Minibinder designs against a phage integrase SAM-like domain-containing protein

The target is a phage integrase SAM-like domain-containing protein from Staphylococcus epidermidis.

Target sequence: MLLKNESSLASWIDKYLEVYRKDKISNSTYQNELFIKNRILRYFGKVLIKDITPIMYQQFLNWLKEENYARSTANQSRLLLNNVLKKAYMQGAIETNLSTDCMLPYYKPQKNTMVRSK

Starting binder: SDYSGLSEDERKKLLRFEAIAEFLRENPELSPLAAILEKNPDFSFPEVLSYFMENGGSGPLGEKLKDAEVADKIMNRYNNFYEDFKERRRQ

Predicted complex (target, then binder):
Amino acid sequence: MLLKNESSLASWIDKYLEVYRKDKISNSTYQNELFIKNRILRYFGKVLIKDITPIMYQQFLNWLKEENYARSTANQSRLLLNNVLKKAYMQGAIETNLSTDCMLPYYKPQKNTMVRSK
Amino acid sequence: SDYSGLSEDERKKLLRFEAIAEFLRENPELSPLAAILEKNPDFSFPEVLSYFMENGGSGPLGEKLKDAEVADKIMNRYNNFYEDFKERRRQ
Repeated sequence: MLLKNESSLASWIDKYLEVYRKDKISNSTYQNELFIKNRILRYFGKVLIKDITPIMYQQFLNWLKEENYARSTANQSRLLLNNVLKKAYMQGAIETNLSTDCMLPYYKPQKNTMVRSK
Repeated sequence: SDYSGLSEDERKKLLRFEAIAEFLRENPELSPLAAILEKNPDFSFPEVLSYFMENGGSGPLGEKLKDAEVADKIMNRYNNFYEDFKERRRQ
């Protein structure tokens, strides 16, 4: 029996968006999630979902900062990817729940939000 | 002065509209998007961009947007602009 271990991250994101998001959220949110999909895939390319490791995921989160995404935008990307990876884990396509241990890198506070002077 | 007539939702929509309008002024290559915003003032920037792409967006911008990386770079520039725009307006 041939398992479908060749499923790409791209196909999992597409299935997630079609099954769980389309027609269940506002058009504004759905359109934003389509752009988030393209951002994730710009980094990961055609990677198979089974080949994604915790280190690769952490590197993606670091890359979002290196590419000058705002923290809120990077966090939106993390949340979408977490949901996709959790579904893949729950369905047995990956052996590790990758969504639990990766962290956004440090972002500097906004200058005008600092209350204490030096 | 006692100038407060907008609900929280109305203020959010106005802020977003103003941010998109200013972003388009600062990025002249995106000028074809202005008409979409004017006809749809409640659209988010992803909605403006997707509407253009889905409704036969043409010309130099339309050709550029066939490349998903170009579209994401534009979204990134907008997202960074919007975060800064919100901070400026908080003051």

Every structure and binding outcome here is predicted by computation, not measured.

The first design is E54Q/E69R. Binder E54, on helix 3, only grazes target Q31, and binder E69, on helix 5, rests against target R42. The pair doesn't appreciably change predicted binding, and the starting binder remains the working design. Both new residues keep the old contacts, and binder S44 settles against target S28. Even with its charge reversed, position 69 stays beside the arginine, which suggests that its charge matters little here.

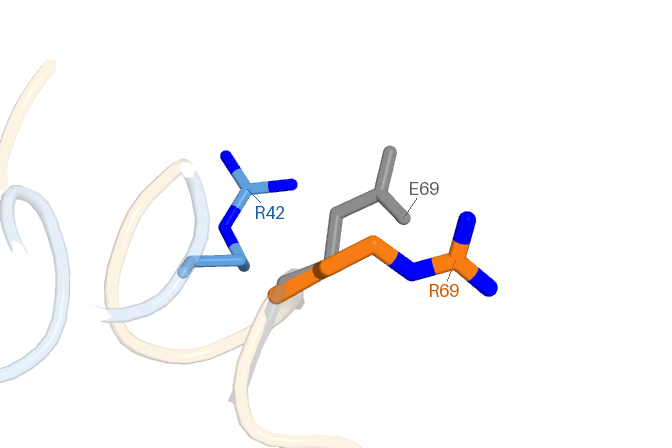
E69R beside target R42, with the old side chain in gray, the new one in orange and target residues in blue. The close-ups each come from a single predicted structure, whose polar contacts are dashed; the text counts only contacts that most of the models share.

M75I replaces a helix 5 methionine that lies against target F35. Predicted affinity weakens, and the swap is dropped. The complex has no reliable pose, so new contacts can't be read. Isoleucine is also hydrophobic, but it is shorter and branches near the backbone, so it may fit the ring less well than flexible methionine.

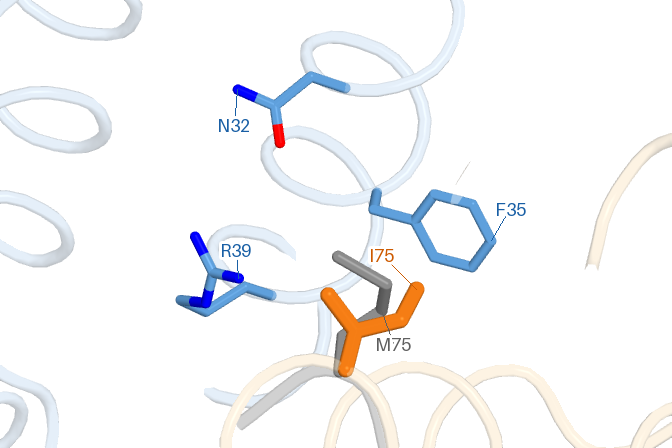
M75I with target N32, F35 and R39.

E87K reverses a charge near the end of helix 5, where the glutamate just brushes target N112. In a word, the prediction is worse. No dependable pose emerges, and so faint a contact doesn't explain the loss.

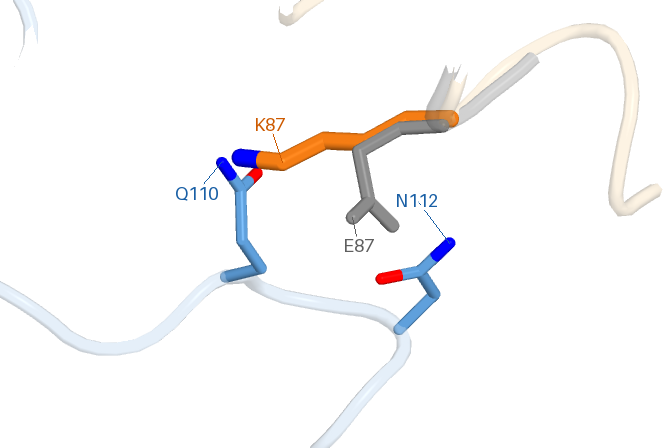
E87K with target Q110 and N112.

N80Q lengthens a helix 5 side chain that lightly touches target N68 and A70. Per the model, it probably impairs recognition of the target. The binder's placement becomes uncertain. The amide is the same, so the extra length may be awkward beside this target loop.

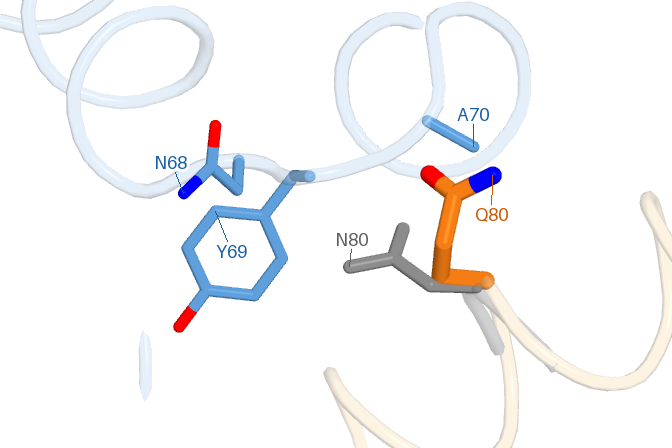
N80Q with target N68, Y69 and A70.

Next is D72Y. Binder D72, on helix 5, forms salt bridges with target R39 and R42 and a hydrogen bond with target Y69. The swap hurts predicted binding and leaves no trustworthy pose. A bulky, neutral tyrosine cannot pair with arginines as a carboxylate does, which is the likely cost.

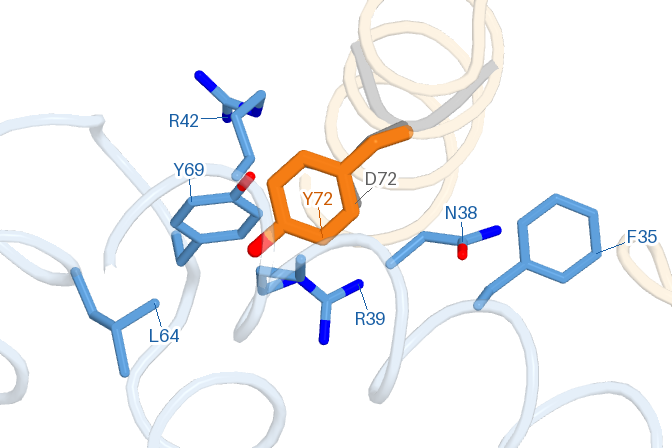
D72Y with target F35, R39, R42 and Y69.

N76S shortens a helix 5 residue that leans on target Y69. It weakens predicted affinity, and the model cannot place the binder with confidence. Serine may be too short to keep hold of the target loop around that tyrosine.

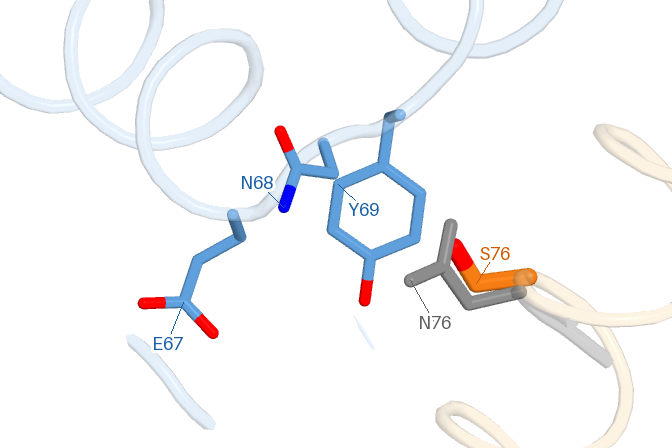
N76S with target E67, N68 and Y69.

S44R changes a binder loop residue that hydrogen-bonds to target S28. The predicted result, in a word, is worse. With no settled pose, the cause is a guess, but a long, charged arginine may not fit where a small residue sits close to the target helix.

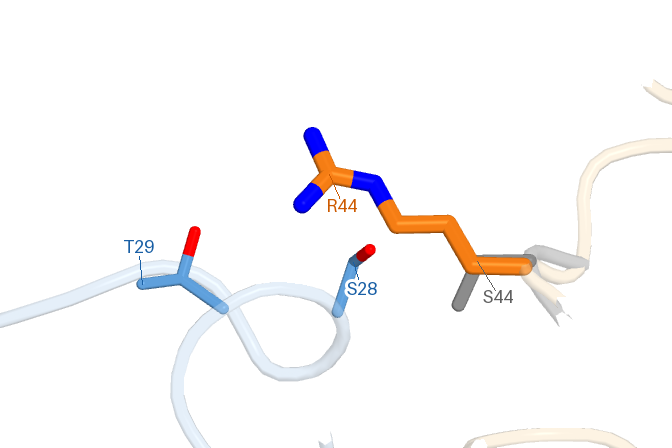
S44R with target S28 and T29.

E69T/M75W alters the helix 5 residues that touch target R42 and F35, respectively. The model suggests that the pair impairs recognition, and it offers no reliable pose. Tryptophan may be too large for the space beside F35, though the effects of the two swaps can't be separated.

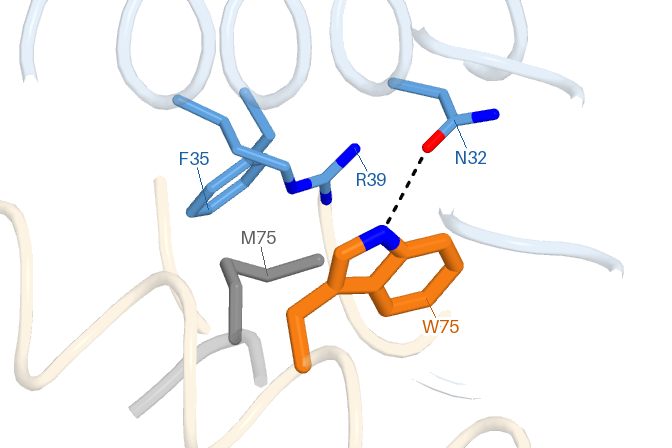
M75W with target N32, F35 and R39.

Now consider E47K. Binder E47, on helix 3, hydrogen-bonds to target N27 and lies against both N27 and S28. The swap hurts predicted binding, so the working design is still the starting binder. The pose is uncertain. Lysine may disturb this polar patch, though neither target partner is charged and the contacts give no clear reason.

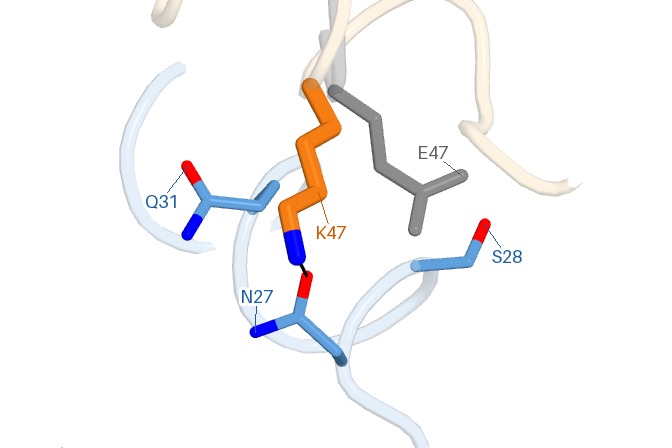
E47K with target N27, S28 and Q31.

N76D puts a carboxylate of nearly the same shape in place of the amide that rests on target Y69. It greatly improves predicted affinity and becomes the working design. D76 lies against target Y69 and T73 and hydrogen-bonds to T73 and the backbone of A70. Around it, binder K73 meets target Y69, binder N79 hydrogen-bonds to target T73, and binder N80 closes on target A70. Aspartate is a strong hydrogen-bond acceptor, and it probably anchors helix 5 where the target's loop turns into a helix.

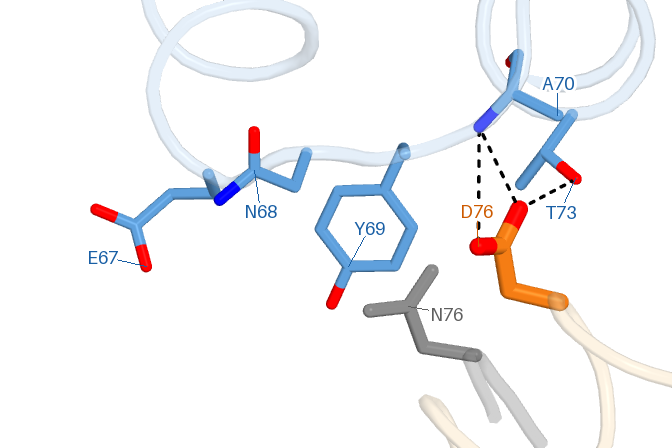
N76D with target N68, Y69, A70 and T73.

S44A/P46A changes the loop serine that touches and hydrogen-bonds to target S28, along with the helix 3 proline that sits against target Q31, N32 and F35. In a word, the prediction is better, and both swaps join N76D in the working design. The alanines touch the same target residues, while the serine's hydrogen bond disappears, as does the one from binder N79 to target T73. The contacts don't explain the gain. Small side chains may let helix 3 sit more comfortably, but neither swap can be credited alone.

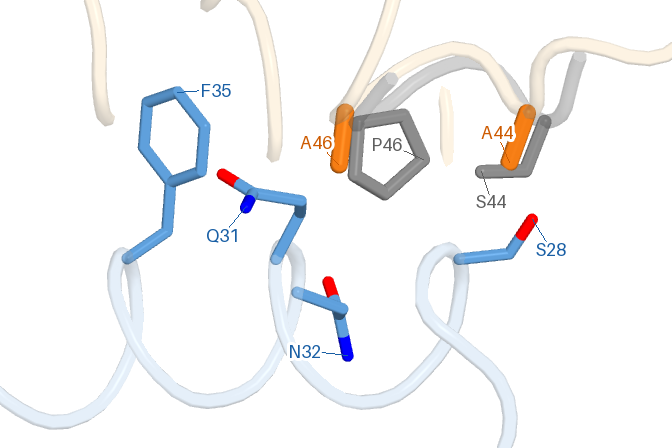
S44A/P46A with target S28, Q31, N32 and F35.

D72R/D76S replaces two helix 5 aspartates, the first paired with target R39 and R42 and the second hydrogen-bonded to target A70 and T73. Per the model, recognition is probably severely impaired, and the swaps are dropped. No credible pose remains. Arginine would face like charges and serine lacks the carboxylate, so either or both could be responsible.

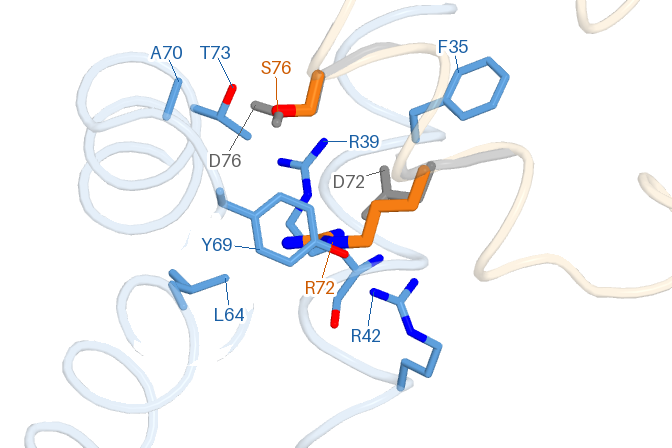
D72R/D76S with target R39, R42, Y69, A70 and T73.

Next comes L49E, at a helix 3 leucine that presses on target F35. It badly hurts predicted binding, and the binder has no well-defined placement. Burying a charge against an aromatic ring is costly, so the position probably needs a nonpolar side chain.

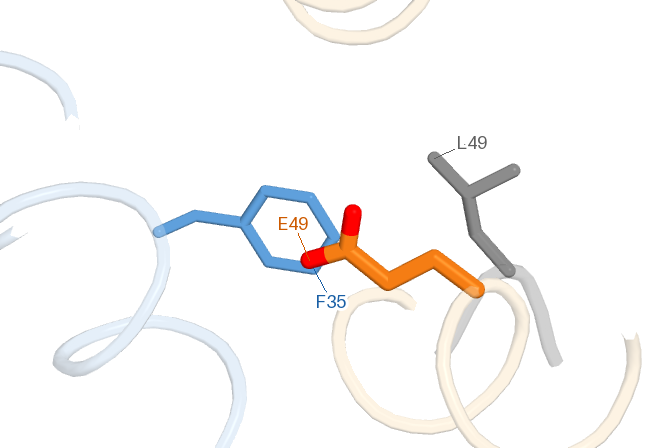
L49E with target F35.

M75H returns to the binder methionine against target F35. Predicted affinity weakens, and methionine stays. Histidine still touches F35 and adds a hydrogen bond to target N32, while binder K73 gains a salt bridge to target E67. The new polar contacts seem not to make up for a poorer fit to the ring. Together with the isoleucine result, this points to a preference for a flexible, nonpolar chain.

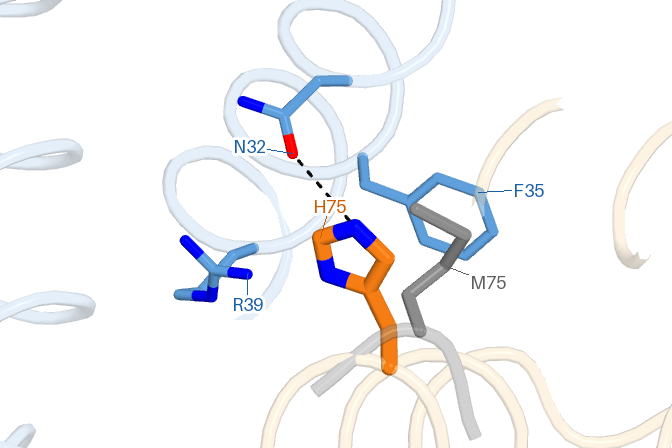
M75H with target N32, F35 and R39.

E47K is tried again, now on the working design with S44A/P46A/N76D. Here binder E47 hydrogen-bonds to target N27 and S28 and also touches Q31. In a word, the prediction is neutral, and E47 is kept. Lysine touches the same residues and retains the bond to N27, but not the one to S28. The backbone of binder A44 now bonds to S28, binder N79 regains target T73, and binder E69 leaves target R42. The same swap was harmful in the starting binder, so a better-anchored interface may absorb a change that a weaker one cannot.

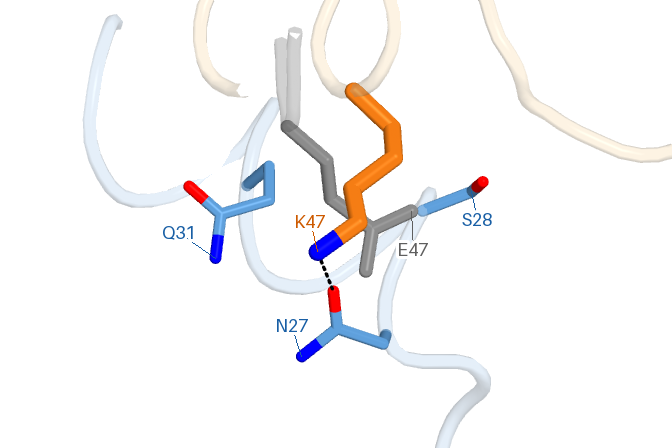
E47K with target N27, S28 and Q31.

N80D changes a helix 5 asparagine that now only skims target A70. According to the model, it probably enhances recognition, and it is carried into the working design. D80 sits more firmly against A70, binder N79 hydrogen-bonds to target T73, and binder E83 reaches target S72. Unlike the glutamine tried earlier, aspartate keeps the side chain short. Its charge may also suit a target rich in lysine and arginine, although it forms no salt bridge.

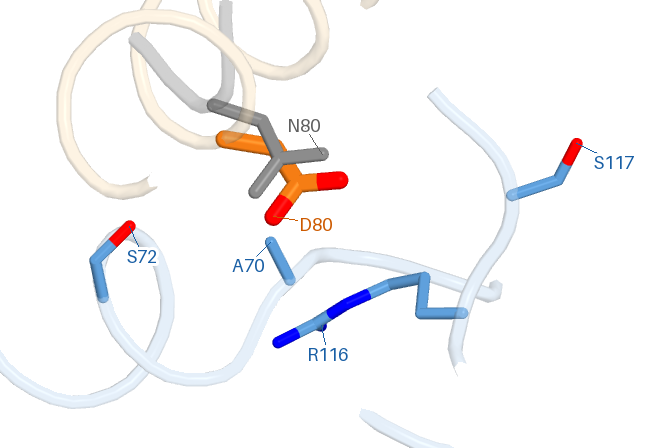
N80D with target A70, S72, R116 and S117.

Now take D76E, which lengthens the binder side chain that lies against target Y69 and bonds to A70 and T73. It hurts predicted binding severely and is not kept. The pose becomes unreliable. Since the charge is unchanged, the extra methylene probably pushes the carboxylate out of position for its hydrogen bonds.

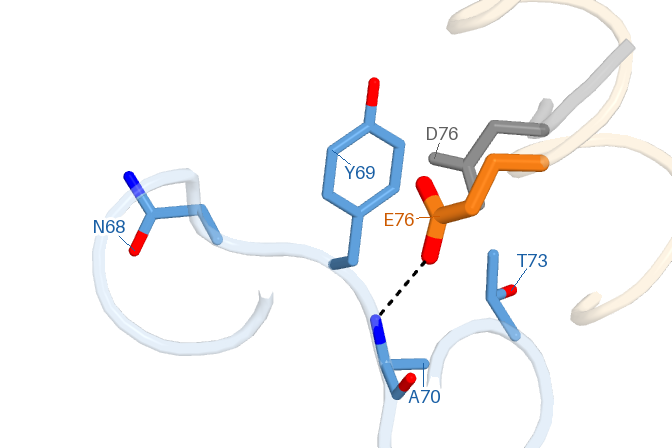
D76E with target N68, Y69, A70 and T73.

N79Y replaces the helix 5 asparagine that hydrogen-bonds to target T73. Predicted affinity weakens sharply, and asparagine stays. The tyrosine lies against target N32 instead, and binder E83 loses target S72. The N79 bond has come and gone in other designs without such a penalty, so the ring's bulk shifting helix 5 is the likelier cause.

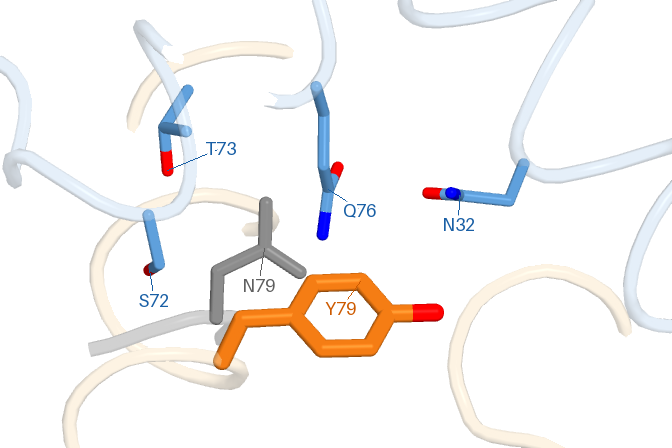
N79Y with target N32, S72, T73 and Q76.

D76N restores the original amide at the binder position that touches target Y69 and bonds to A70 and T73. The prediction is much worse, and D76 stays. Asparagine makes the same contacts, and binder M53 gains one with target F35. However, binder D72 no longer rests against target R42, and binder N79 and E83 lose target T73 and S72. The charge itself seems to matter, perhaps because a carboxylate makes stronger hydrogen bonds than an amide in the same place.

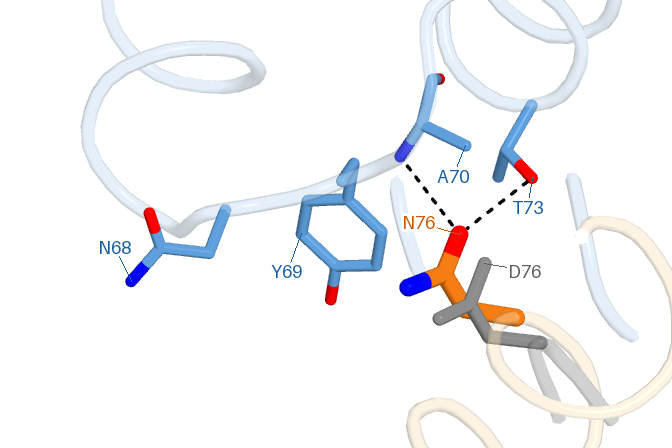
D76N with target N68, Y69, A70 and T73.

The best design overall is S44A/P46A/N76D/N80D. Its predicted binding is far better than that of the starting binder, and its interface is modelled with confidence.

Final binder: SDYSGLSEDERKKLLRFEAIAEFLRENPELSPLAAILEKNPDFAFAEVLSYFMENGGSGPLGEKLKDAEVADKIMDRYNDFYEDFKERRRQ

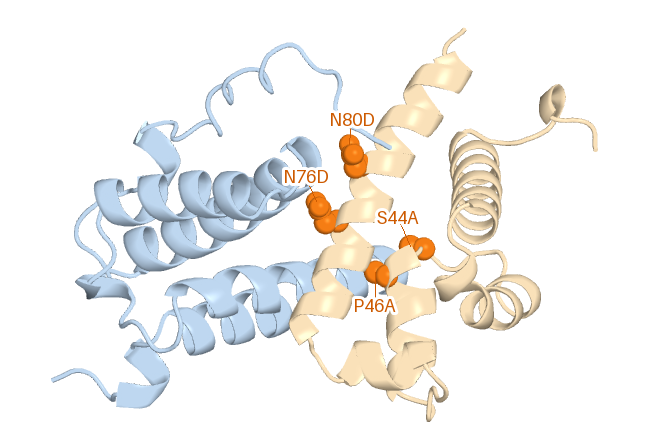
The final complex, with the target in pale blue, the binder in pale orange and the side chains that differ from the start as orange spheres.

The predictions favor a binder with short acidic side chains along helix 5. The clearest preference is for aspartate at binder position 76, against target Y69, A70 and T73, where both length and charge appear to count: asparagine, serine and glutamate all fare worse. Binder D72 supplies the carboxylate for target R39 and R42 and bonds to target Y69, and aspartate is also favored at binder position 80, beside target A70. A modest polar residue such as asparagine suits binder position 79.

Target F35 calls for nonpolar partners, with leucine at binder position 49 and methionine at 75. Near target S28, Q31 and N32, the predictions favor alanines at binder positions 44 and 46, judged as a pair. Binder E47 and S50 add hydrogen bonds along this target helix, though position 47 tolerates lysine in an improved design.

The predictions argue against removing the carboxylates at binder positions 72 and 76, placing charged or polar groups against target F35, and putting bulky side chains at binder positions 44 or 79. They also disfavor lysine at binder position 87, for reasons the contacts leave open.